# An antibody Fv against aspartate dehydrogenase

An aspartate sits on a strand just ahead of three hydrophobic residues, placing a negative charge beside a greasy patch. It marks the site where this antibody Fv is modelled on its target, aspartate dehydrogenase from Sporofaciens musculi.

Target sequence: MFHLFRKTKINPVTEKYDPNIQKPVLRCSICTGEQVAGFKDLHTGKFTDIMLIRNEKDLEAFKEQYGVTELTKEF

Starting design: VH: QVQLVQSGAEVKKPGSSVKVSCKASGYSISSSMMHWVRQAPGQGLEWIGYIYPSFDVTEYNQNFKDKATITADESTNTAYMELSSLRSEDTAFYFCARRDSGNAYWGQGTTVTVSS VL: DIQLTQSPSSLSASVGDRVTMSCKSSQSLKNWFIDMDLLAWYQQKPGKAPKLLIYWADKLQSGVPSRFSGSGSGTDFTLTISSLQPEDIATYYCHQYGDLSTFGGGTKLEIK

The predicted pose of the binder on its target:
């Protein structure tokens, strides 16, 4: 039986974004309090929801996963 | 253009269950919260819970955790709320509701009546 | 869980009166990231779905008459109708949406 188990993960954030075509956004619902981190296409304006954000810890996890330093707030 | 259309009125006996549907048009339910709210006759609004389908996340008011089950079918753009072990106290209007960054949208409401 | 307490539970006033009603939260409603109070006010008439009047405690929703205003911050909030009109007969609910969701018990507004 072969085990595919890696002792270390030697990779950067595996789902990097392209800042030339998309920007990281925290979408903040005016009426429901939901906050969703994702990426907005700079050409089409389409938002892709990536992670539900319930607290600061969730936001930091998103930033680390995708190599994001700051997010634009959008409503 | 955004519209939420709920299933029709239900009359149920105590101990049974009911499943209320909320069909959305004008947007996809996948990437947004859908809330459920009830209002007993002559009473105030009571939040039941929400679903965010693309994350497969549901959250409930503590008072409804053993009463309500919220689901969604993204292929039909429809959310559902099922109430179990119905009692007379569950007699109410039930609303689905969705909000975006600029508006609040409510279904027309579904009356659920629980009587012998 | 956050509790919202509205007062008074009912209120009677004349057309043209200035009307105020209160909503108090058991916890601050200020959001950790956007620095806004996540409190809304709804108007509901019998047999109808609630209508959003105010969001972020003091922002008037599009299409709502300017006689409606919201004020307050943190835990204490007020809805004001500057000059009561006959069509303002309704029940008014505050709603917090910062930590799950909670409605206040409502203030029923009647015309004398």
């Amino acid at each position: 039986m072969f085990h595919l188990f890696r002792k270390t993960k030697i990779n950067p954030v595996t789902e990097k974004y392209d800042p030339n075509i998309q920007k990281p956004v925290l979408r903040c619902s005016i009426c429901t309090g939901e906050q969703v981190a994702g990426f907005k296409d700079l050409h089409t304006g389409k938002f892709t929801d990536i992670m539900l954000i319930r607290n600061e810890k969730d936001l930091e996890a998103f930033k680390e996963q995708y190599g994001v330093t700051e997010l634009t707030k959008e409503f | 253009q955004v519209q939420l259309v709920q299933s029709g009125a239900e009359v149920k006996k105590p101990g049974s269950s009911v499943k209320v549907s909320c069909k959305a048009s004008g947007y996809s339910i996948s990437s947004s919260m859908m809330h459920w709210v009830r209002q007993a006759p002559g009473q105030g609004l009571e939040w039941i819970g929400y679903i965010y389908p693309s994350f497969d996340v549901t959250e409930y008011n503590q008072n409804f955790k053993d009463k309500a089950t919220i689901t969604a079918d993204e292929s039909t753009n429809t959310a559902y709320m099922e109430l179990s072990s119905l009692r007379s106290e569950d007699t109410a209007f039930y609303f689905c509701a969705r909000r975006d960054s600029g508006n609040a949208y409510w279904g027309q409401g579904t009356t659920v009546t629980v009587s012998s | 869980d956050i509790q919202l307490t509205q007062s008074p539970s009912s209120l009677s006033a004349s057309v043209g009166d200035r009307v105020t009603m209160s909503c108090k939260s058991s916890q601050s409603l200020k959001n950790w990231f956007i620095d806004m109070d996540l409190l809304a006010w709804y108007q509901q008439k019998p047999g109808k779905a609630p209508k959003l009047l105010i969001y972020w405690a003091d922002k008037l929703q599009s299409g709502v008459p300017s006689r409606f205003s919201g004020s307050g911050s943190g835990t204490d909030f007020t809805l004001t109708i500057s000059s009561l009109q006959p069509e303002d007969i309704a029940t008014y609910y505050c709603h917090q949406y910062g930590d799950l969701s909670t409605f206040g018990g409502g203030t029923k507004l009647e015309i004398k």

All structures and binding effects described here are computed, and none is measured. Numbering runs sequentially along each chain rather than following an antibody scheme. Binder residues are marked VH or VL, and unmarked residues belong to the target.

## 1. VL position 33

What happens on mutating VL phenylalanine 33 to leucine? In CDR-L1, its ring rests against Leu26, Leu59 and Lys73, and its backbone hydrogen-bonds to Lys73.

Result: The variant ranks better and becomes the running best. Leucine keeps Leu26 and Lys73 and adds Gln35, giving up Leu59 and the hydrogen bond. A smaller, branched side chain may fit this spot more comfortably.

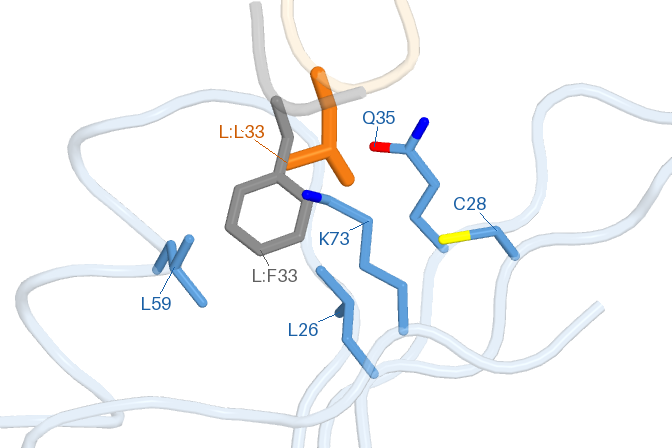
VL phenylalanine 33 to leucine near Leu26, Gln35, Leu59 and Lys73, with the old side chain gray, the new one orange and target residues blue. Here and below, any dashes link polar atoms that lie close in one sampled model; the text follows the consensus of the predictions, so the two can differ.

## 2. VH positions 54 and 103

How does VH serine 54 to asparagine fare alongside VH asparagine 103 to glutamate? The CDR-H2 serine hydrogen-bonds to Asp49 and, backbone to backbone, to Lys7. The CDR-H3 asparagine only grazes Cys31.

Result: The pair is predicted to be strongly advantageous, and both mutations are carried forward. VH Asn54 keeps those bonds and also presses against Arg6 and Asp49, while VH Glu103 makes no lasting contact. The fuller fit may outweigh losses elsewhere, including the bond from VH Ser31 to Asp49, but this variant cannot separate the mutations.

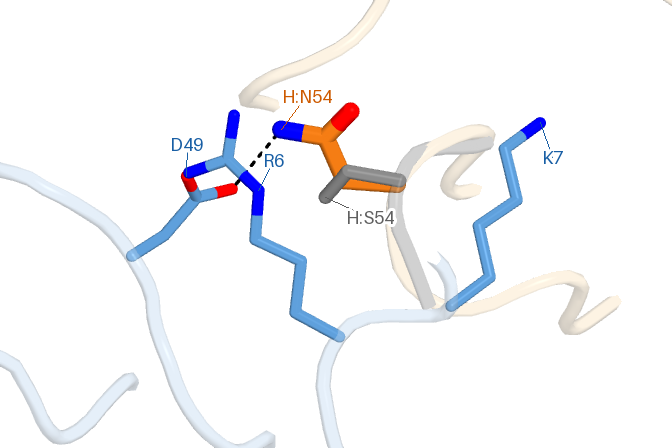
VH serine 54 to asparagine, with Arg6, Lys7 and Asp49.

## 3. VH position 33

What comes of changing VH methionine 33 to alanine? This CDR-H1 residue lies against Glu34 and bonds to it through its own backbone.

Result: The mutation is predicted to be tolerated, and the running best stays. Alanine still touches Glu34 but loses the bond. VH His35 gains a bond to Glu34 and contact with Thr32, which may compensate.

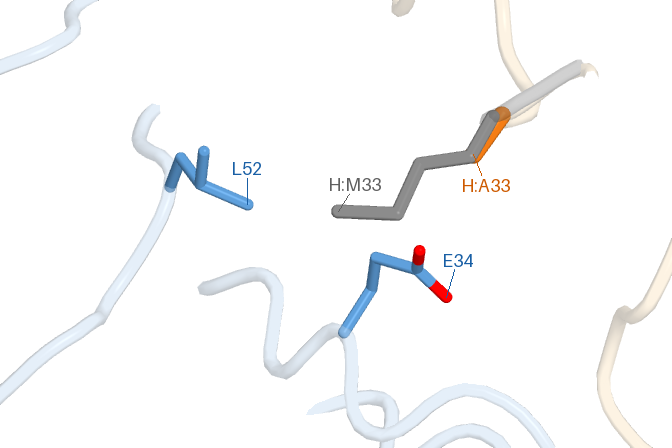
VH methionine 33 to alanine, with Glu34 and Leu52.

## 4. VH position 53

What is the effect of VH proline 53 to glutamine? The backbone of this CDR-H2 proline accepts a hydrogen bond from Lys7.

Result: The variant ranks worse and is set aside. Glutamine holds no consistent contact with the target. Proline's rigid ring may shape the loop so that its backbone meets Lys7.

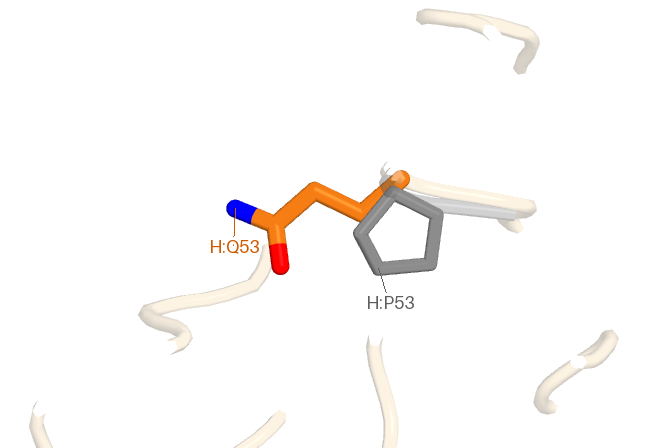
VH proline 53 to glutamine, with no target residue close enough to show.

## 5. VL position 34

How does VL isoleucine 34 to leucine compare? The isoleucine, in CDR-L1, leans on Phe75.

Result: It ranks about level, leaving the running best unchanged. Leucine keeps Phe75 and reaches Lys73, while VL Leu33 loses Gln35. Either aliphatic shape seems able to cover the aromatic ring.

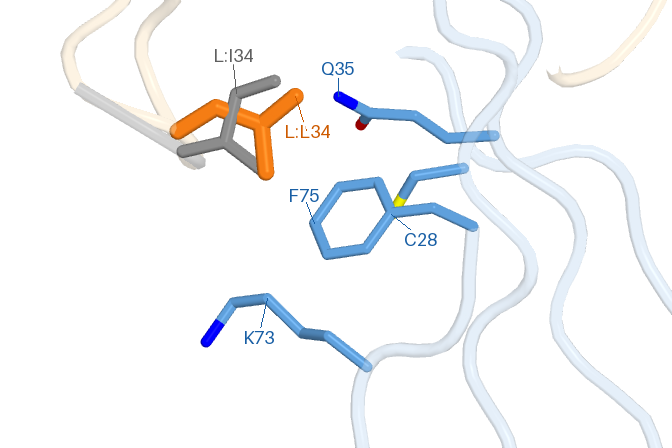
VL isoleucine 34 to leucine, with Cys28, Gln35, Lys73 and Phe75.

## 6. VH position 32

What follows from VH serine 32 to tyrosine? This CDR-H1 serine just brushes Glu34.

Result: Tyrosine is predicted to be tolerated but is not adopted. It settles against Arg27, and VH Met33 picks up Leu52. These added contacts bring no clear change in rank.

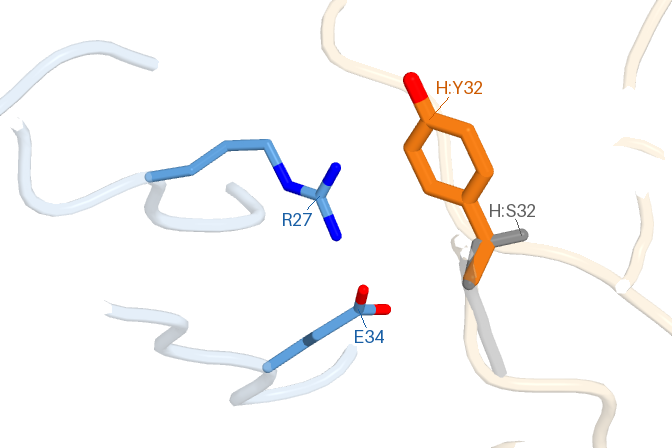
VH serine 32 to tyrosine, with Arg27 and Glu34.

## 7. VL position 33

What does reverting VL leucine 33 to phenylalanine do? The leucine sits among Leu26, Gln35 and Lys73.

Result: The reversion ranks worse, so leucine stays. The ring trades Gln35 for Leu59, and VH Tyr52 loses touch with Glu34. As in variant 1, the smaller side chain appears to fit better.

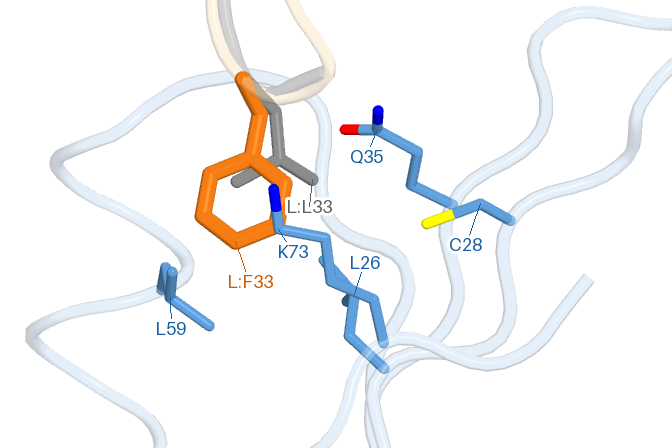
VL leucine 33 to phenylalanine, with Leu26, Gln35, Leu59 and Lys73.

## 8. VH positions 52 and 99

What if VH tyrosine 52 to arginine joins VH arginine 99 to leucine? The CDR-H2 tyrosine hydrogen-bonds to Arg27 and Asp49 and touches Glu34 and Val36. The CDR-H3 arginine lies along Cys31 and Thr32, bonding to the Cys31 backbone.

Result: The combination is predicted to be severely damaging and is dropped. VH Arg52 forms salt bridges with Glu34 and Asp49 but loses Arg27 and Val36. VH Leu99 keeps the packing without the bond. Salt bridges may be a poor substitute for a ring serving both polar and nonpolar neighbors, though either mutation could be responsible.

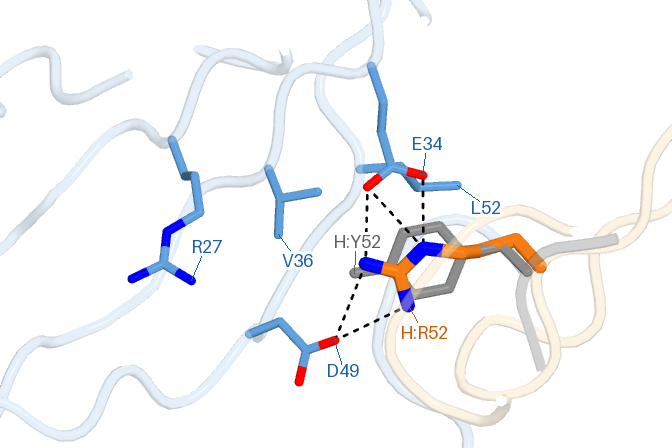
VH tyrosine 52 to arginine, with Arg27, Glu34, Val36 and Asp49.

## 9. VH position 53

Where does VH proline 53 to arginine rank? The proline's contact is its backbone bond to Lys7.

Result: It ranks worse than the running best and is not kept. Arginine finds no stable partner on the target. Two flexible replacements now behave alike, which suggests that proline's constraint on the loop matters.

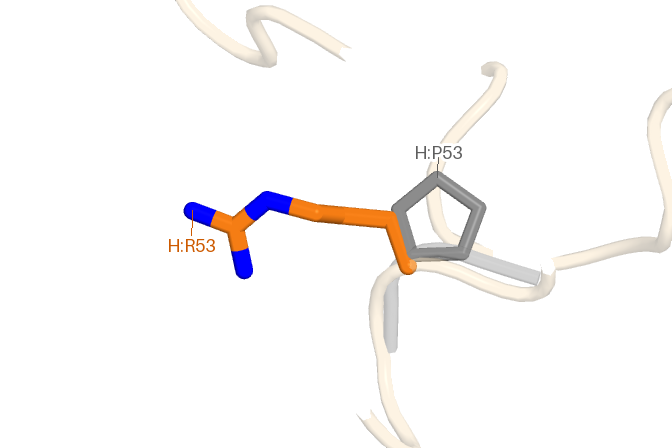
VH proline 53 to arginine, with no target residue near enough to draw.

## 10. VH positions 55 and 101

How do VH phenylalanine 55 to tyrosine and VH serine 101 to asparagine fare together? The CDR-H2 ring contacts Phe5, Arg6, Val36 and the strand from Asp49 to Leu52. The CDR-H3 serine skims Ser29, Ile30 and Phe75.

Result: The variant ranks far worse and is discarded. VH Tyr55 bonds to Asp49 but leaves Val36 and Ile50, and VH Tyr52 loses its own Asp49 bond. VH Asn101 bonds to Ser29 and the Ile30 backbone. The added hydroxyl may pull the ring from its hydrophobic seat, although neither mutation is tested alone.

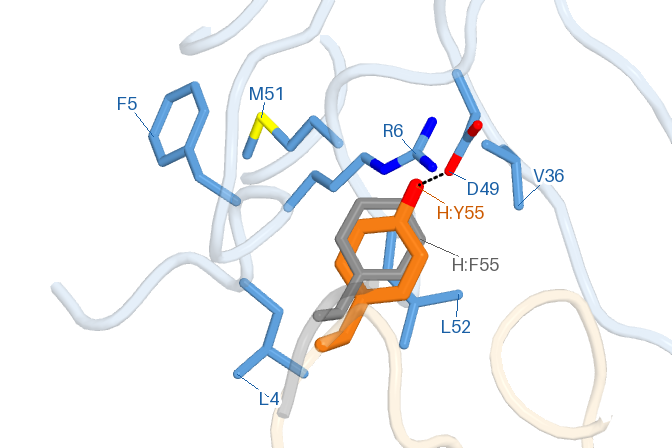
VH phenylalanine 55 to tyrosine, with Phe5, Val36, Asp49, Met51 and Leu52.

## 11. VL positions 34 and 97

What about VL isoleucine 34 to arginine with VL tyrosine 97 to leucine? The isoleucine touches Phe75. The CDR-L3 tyrosine covers Ile30, Cys31 and Thr32 and hydrogen-bonds to the Ile30 backbone.

Result: Together they are predicted to be highly damaging, and neither is retained. VL Arg34 has no persistent contact, and VL Leu97 reaches only Thr32. Lost cover on both patches probably outweighs a new salt bridge from VL Asp35 to Lys73.

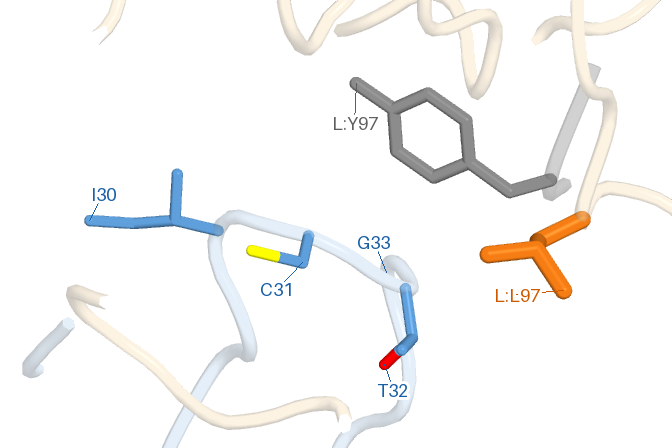
VL tyrosine 97 to leucine, with Ile30, Cys31, Thr32 and Gly33.

## 12. VH positions 53 and 54

What happens when VH proline 53 to arginine accompanies VH asparagine 54 to serine? Both existing residues bond to Lys7 through their backbones. The asparagine also touches Arg6 and hydrogen-bonds to Asp49.

Result: This pair ranks far worse, and the running best stands. The Lys7 bonds disappear, VH Ser54 scarcely reaches Asp49, and VH Tyr52 loses its bond there. The drop exceeds that of variant 9, suggesting that serine adds its own cost.

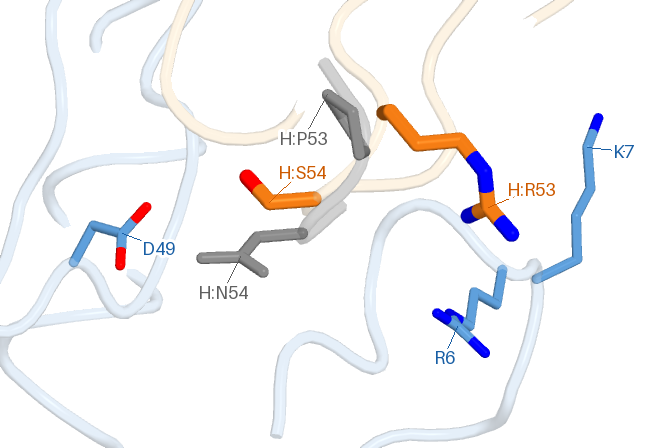
VH asparagine 54 to serine and VH proline 53 to arginine, with Arg6, Lys7 and Asp49.

## 13. VH position 54 and VL position 33

How does the design respond to VH asparagine 54 to serine plus VL leucine 33 to phenylalanine? The asparagine engages Arg6, Lys7 and Asp49, and the leucine meets Leu26, Gln35 and Lys73.

Result: The double reversion is predicted to be very damaging and is left behind. VH Ser54 keeps only the Lys7 bond, and VL Phe33 again swaps Gln35 for Leu59. Phenylalanine alone costs less in variant 7, so asparagine's hold on Asp49 likely matters.

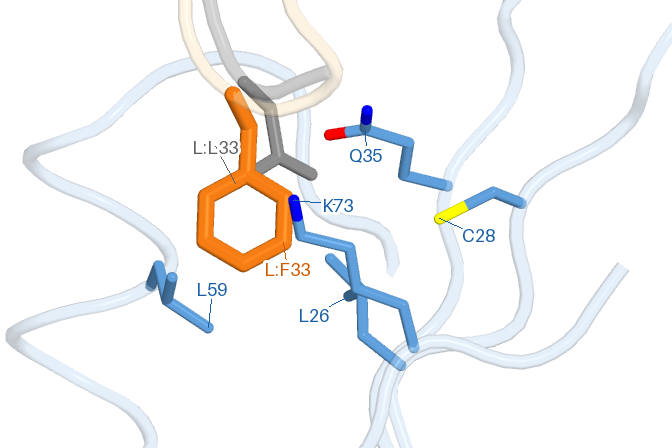
VL leucine 33 to phenylalanine, with Leu26, Gln35, Leu59 and Lys73.

## 14. VH position 54

What does VH asparagine 54 to glutamate do? The neutral asparagine bonds to Asp49 and the Lys7 backbone and rests on Arg6.

Result: Glutamate ranks far worse, so asparagine remains. The new carboxylate lies close to Asp49 without asparagine's bonds, while VH Tyr52 and VH Phe55 also lose interactions with Asp49. Repulsion between like charges is the likely cause.

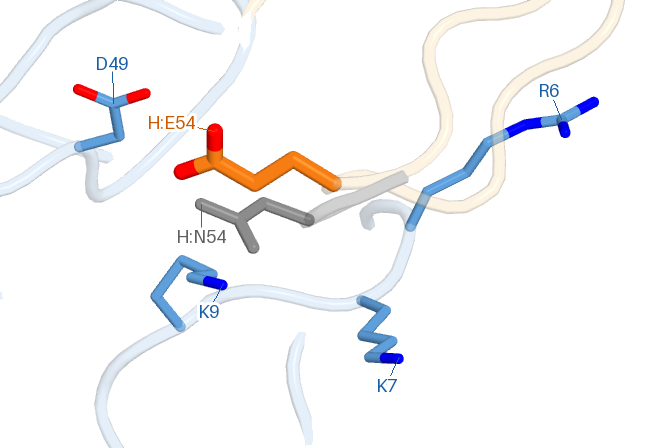
VH asparagine 54 to glutamate, with Arg6, Lys7, Lys9 and Asp49.

## 15. VH positions 54 and 55

What comes of pairing VH asparagine 54 to serine with VH phenylalanine 55 to tryptophan? Between them, the existing residues cover Phe5 to Lys7, Val36, and Asp49 to Leu52.

Result: The variant ranks far worse and is not taken up. Neither new residue can be placed reliably, so contacts cannot explain the outcome, and tryptophan's share in it is unknown.

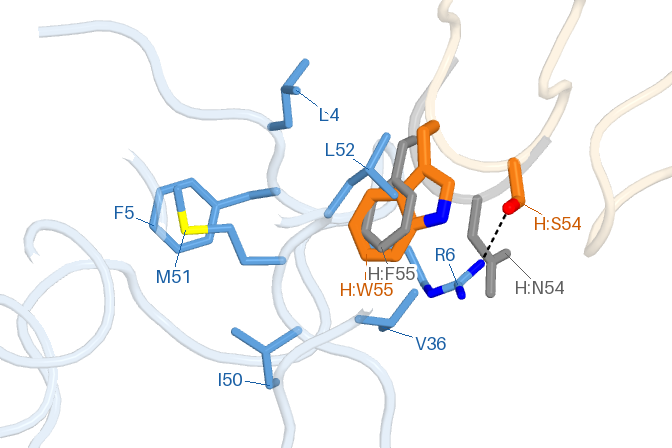
VH phenylalanine 55 to tryptophan and VH asparagine 54 to serine, with Phe5, Arg6, Val36, Met51 and Leu52.

## 16. VH position 99 and VL position 31

How do VH arginine 99 to lysine and VL asparagine 31 to glycine compare with the running best? The arginine touches Cys31 and Thr32 and bonds to the Cys31 backbone. The CDR-L1 asparagine hydrogen-bonds to Gln35.

Result: The pair is predicted to be advantageous and becomes the running best. VH Lys99 keeps the packing without the bond, and VL Gly31 has no regular contact. VL Ile34 now reaches Cys28, and VL Leu52 reaches Cys31. The loops may settle more easily, but neither mutation can take sole credit.

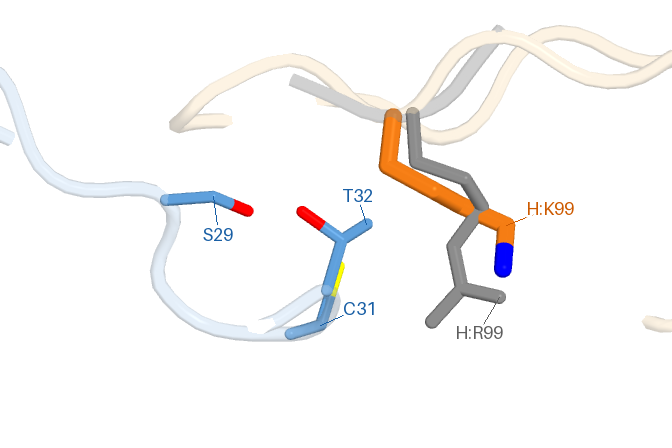
VH arginine 99 to lysine, with Ser29, Cys31 and Thr32.

## 17. VH position 99

What follows from VH lysine 99 to glycine? The lysine stretches along Cys31 and Thr32.

Result: Glycine ranks better and is carried forward. It has only glancing contact with Ser29, Cys31, Thr32 and Glu34. VH Met33 gains Leu52, while VH Asn54 loses Arg6 and Lys7 and VH Phe55 loses Phe5. The contacts do not readily explain the gain, though removing a long, charged side chain may relieve crowding.

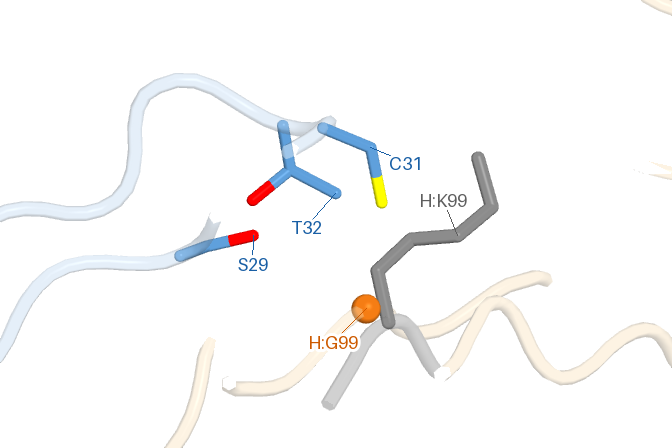
VH lysine 99 to glycine, with Ser29, Cys31 and Thr32.

## The final design

Variant 17 is the overall best. It ranks far better than the start, and its interface is predicted with confidence. It carries VH Asn54, VH Gly99, VH Glu103, VL Gly31 and VL Leu33.

Final sequence: VH: QVQLVQSGAEVKKPGSSVKVSCKASGYSISSSMMHWVRQAPGQGLEWIGYIYPNFDVTEYNQNFKDKATITADESTNTAYMELSSLRSEDTAFYFCARGDSGEAYWGQGTTVTVSS VL: DIQLTQSPSSLSASVGDRVTMSCKSSQSLKGWLIDMDLLAWYQQKPGKAPKLLIYWADKLQSGVPSRFSGSGSGTDFTLTISSLQPEDIATYYCHQYGDLSTFGGGTKLEIK

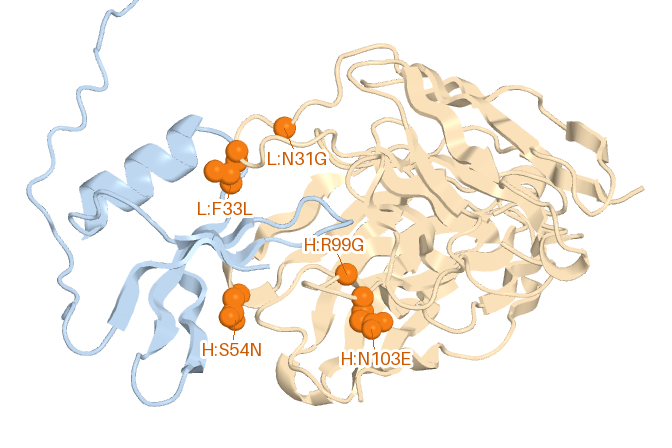
The whole final complex, with the target pale blue, the binder pale orange and side chains that differ from the start as orange spheres.

## What does this target want from a binder?

Around Asp49, the predictions favor neutral hydrogen-bonding partners, VH Tyr52 and VH Asn54, with VH Pro53 probably shaping the loop between them. Beside them, VH Phe55 supplies a nonpolar ring for Val36 and the strand running to Leu52.

At the loop from Ile30 to Gly33, the favored design uses aromatic cover from VL Tyr97, aided at Ile30 by the unvaried VL Tyr55 and VL Trp56, and glycine at VH 99. In CDR-L1, it prefers leucine to phenylalanine at VL 33 and accepts isoleucine or leucine at VL 34 against Phe75. VL Trp32, also unvaried, covers the helix at Glu56 and Leu59.

The predictions argue against glutamate or serine at VH 54 and against replacing VH Pro53. Changing VH Tyr52, VH Phe55 or VL Tyr97 also looks risky, though that evidence comes only from paired mutations. Extra hydrogen bonds or salt bridges do not by themselves improve predicted binding, especially when existing packing is lost.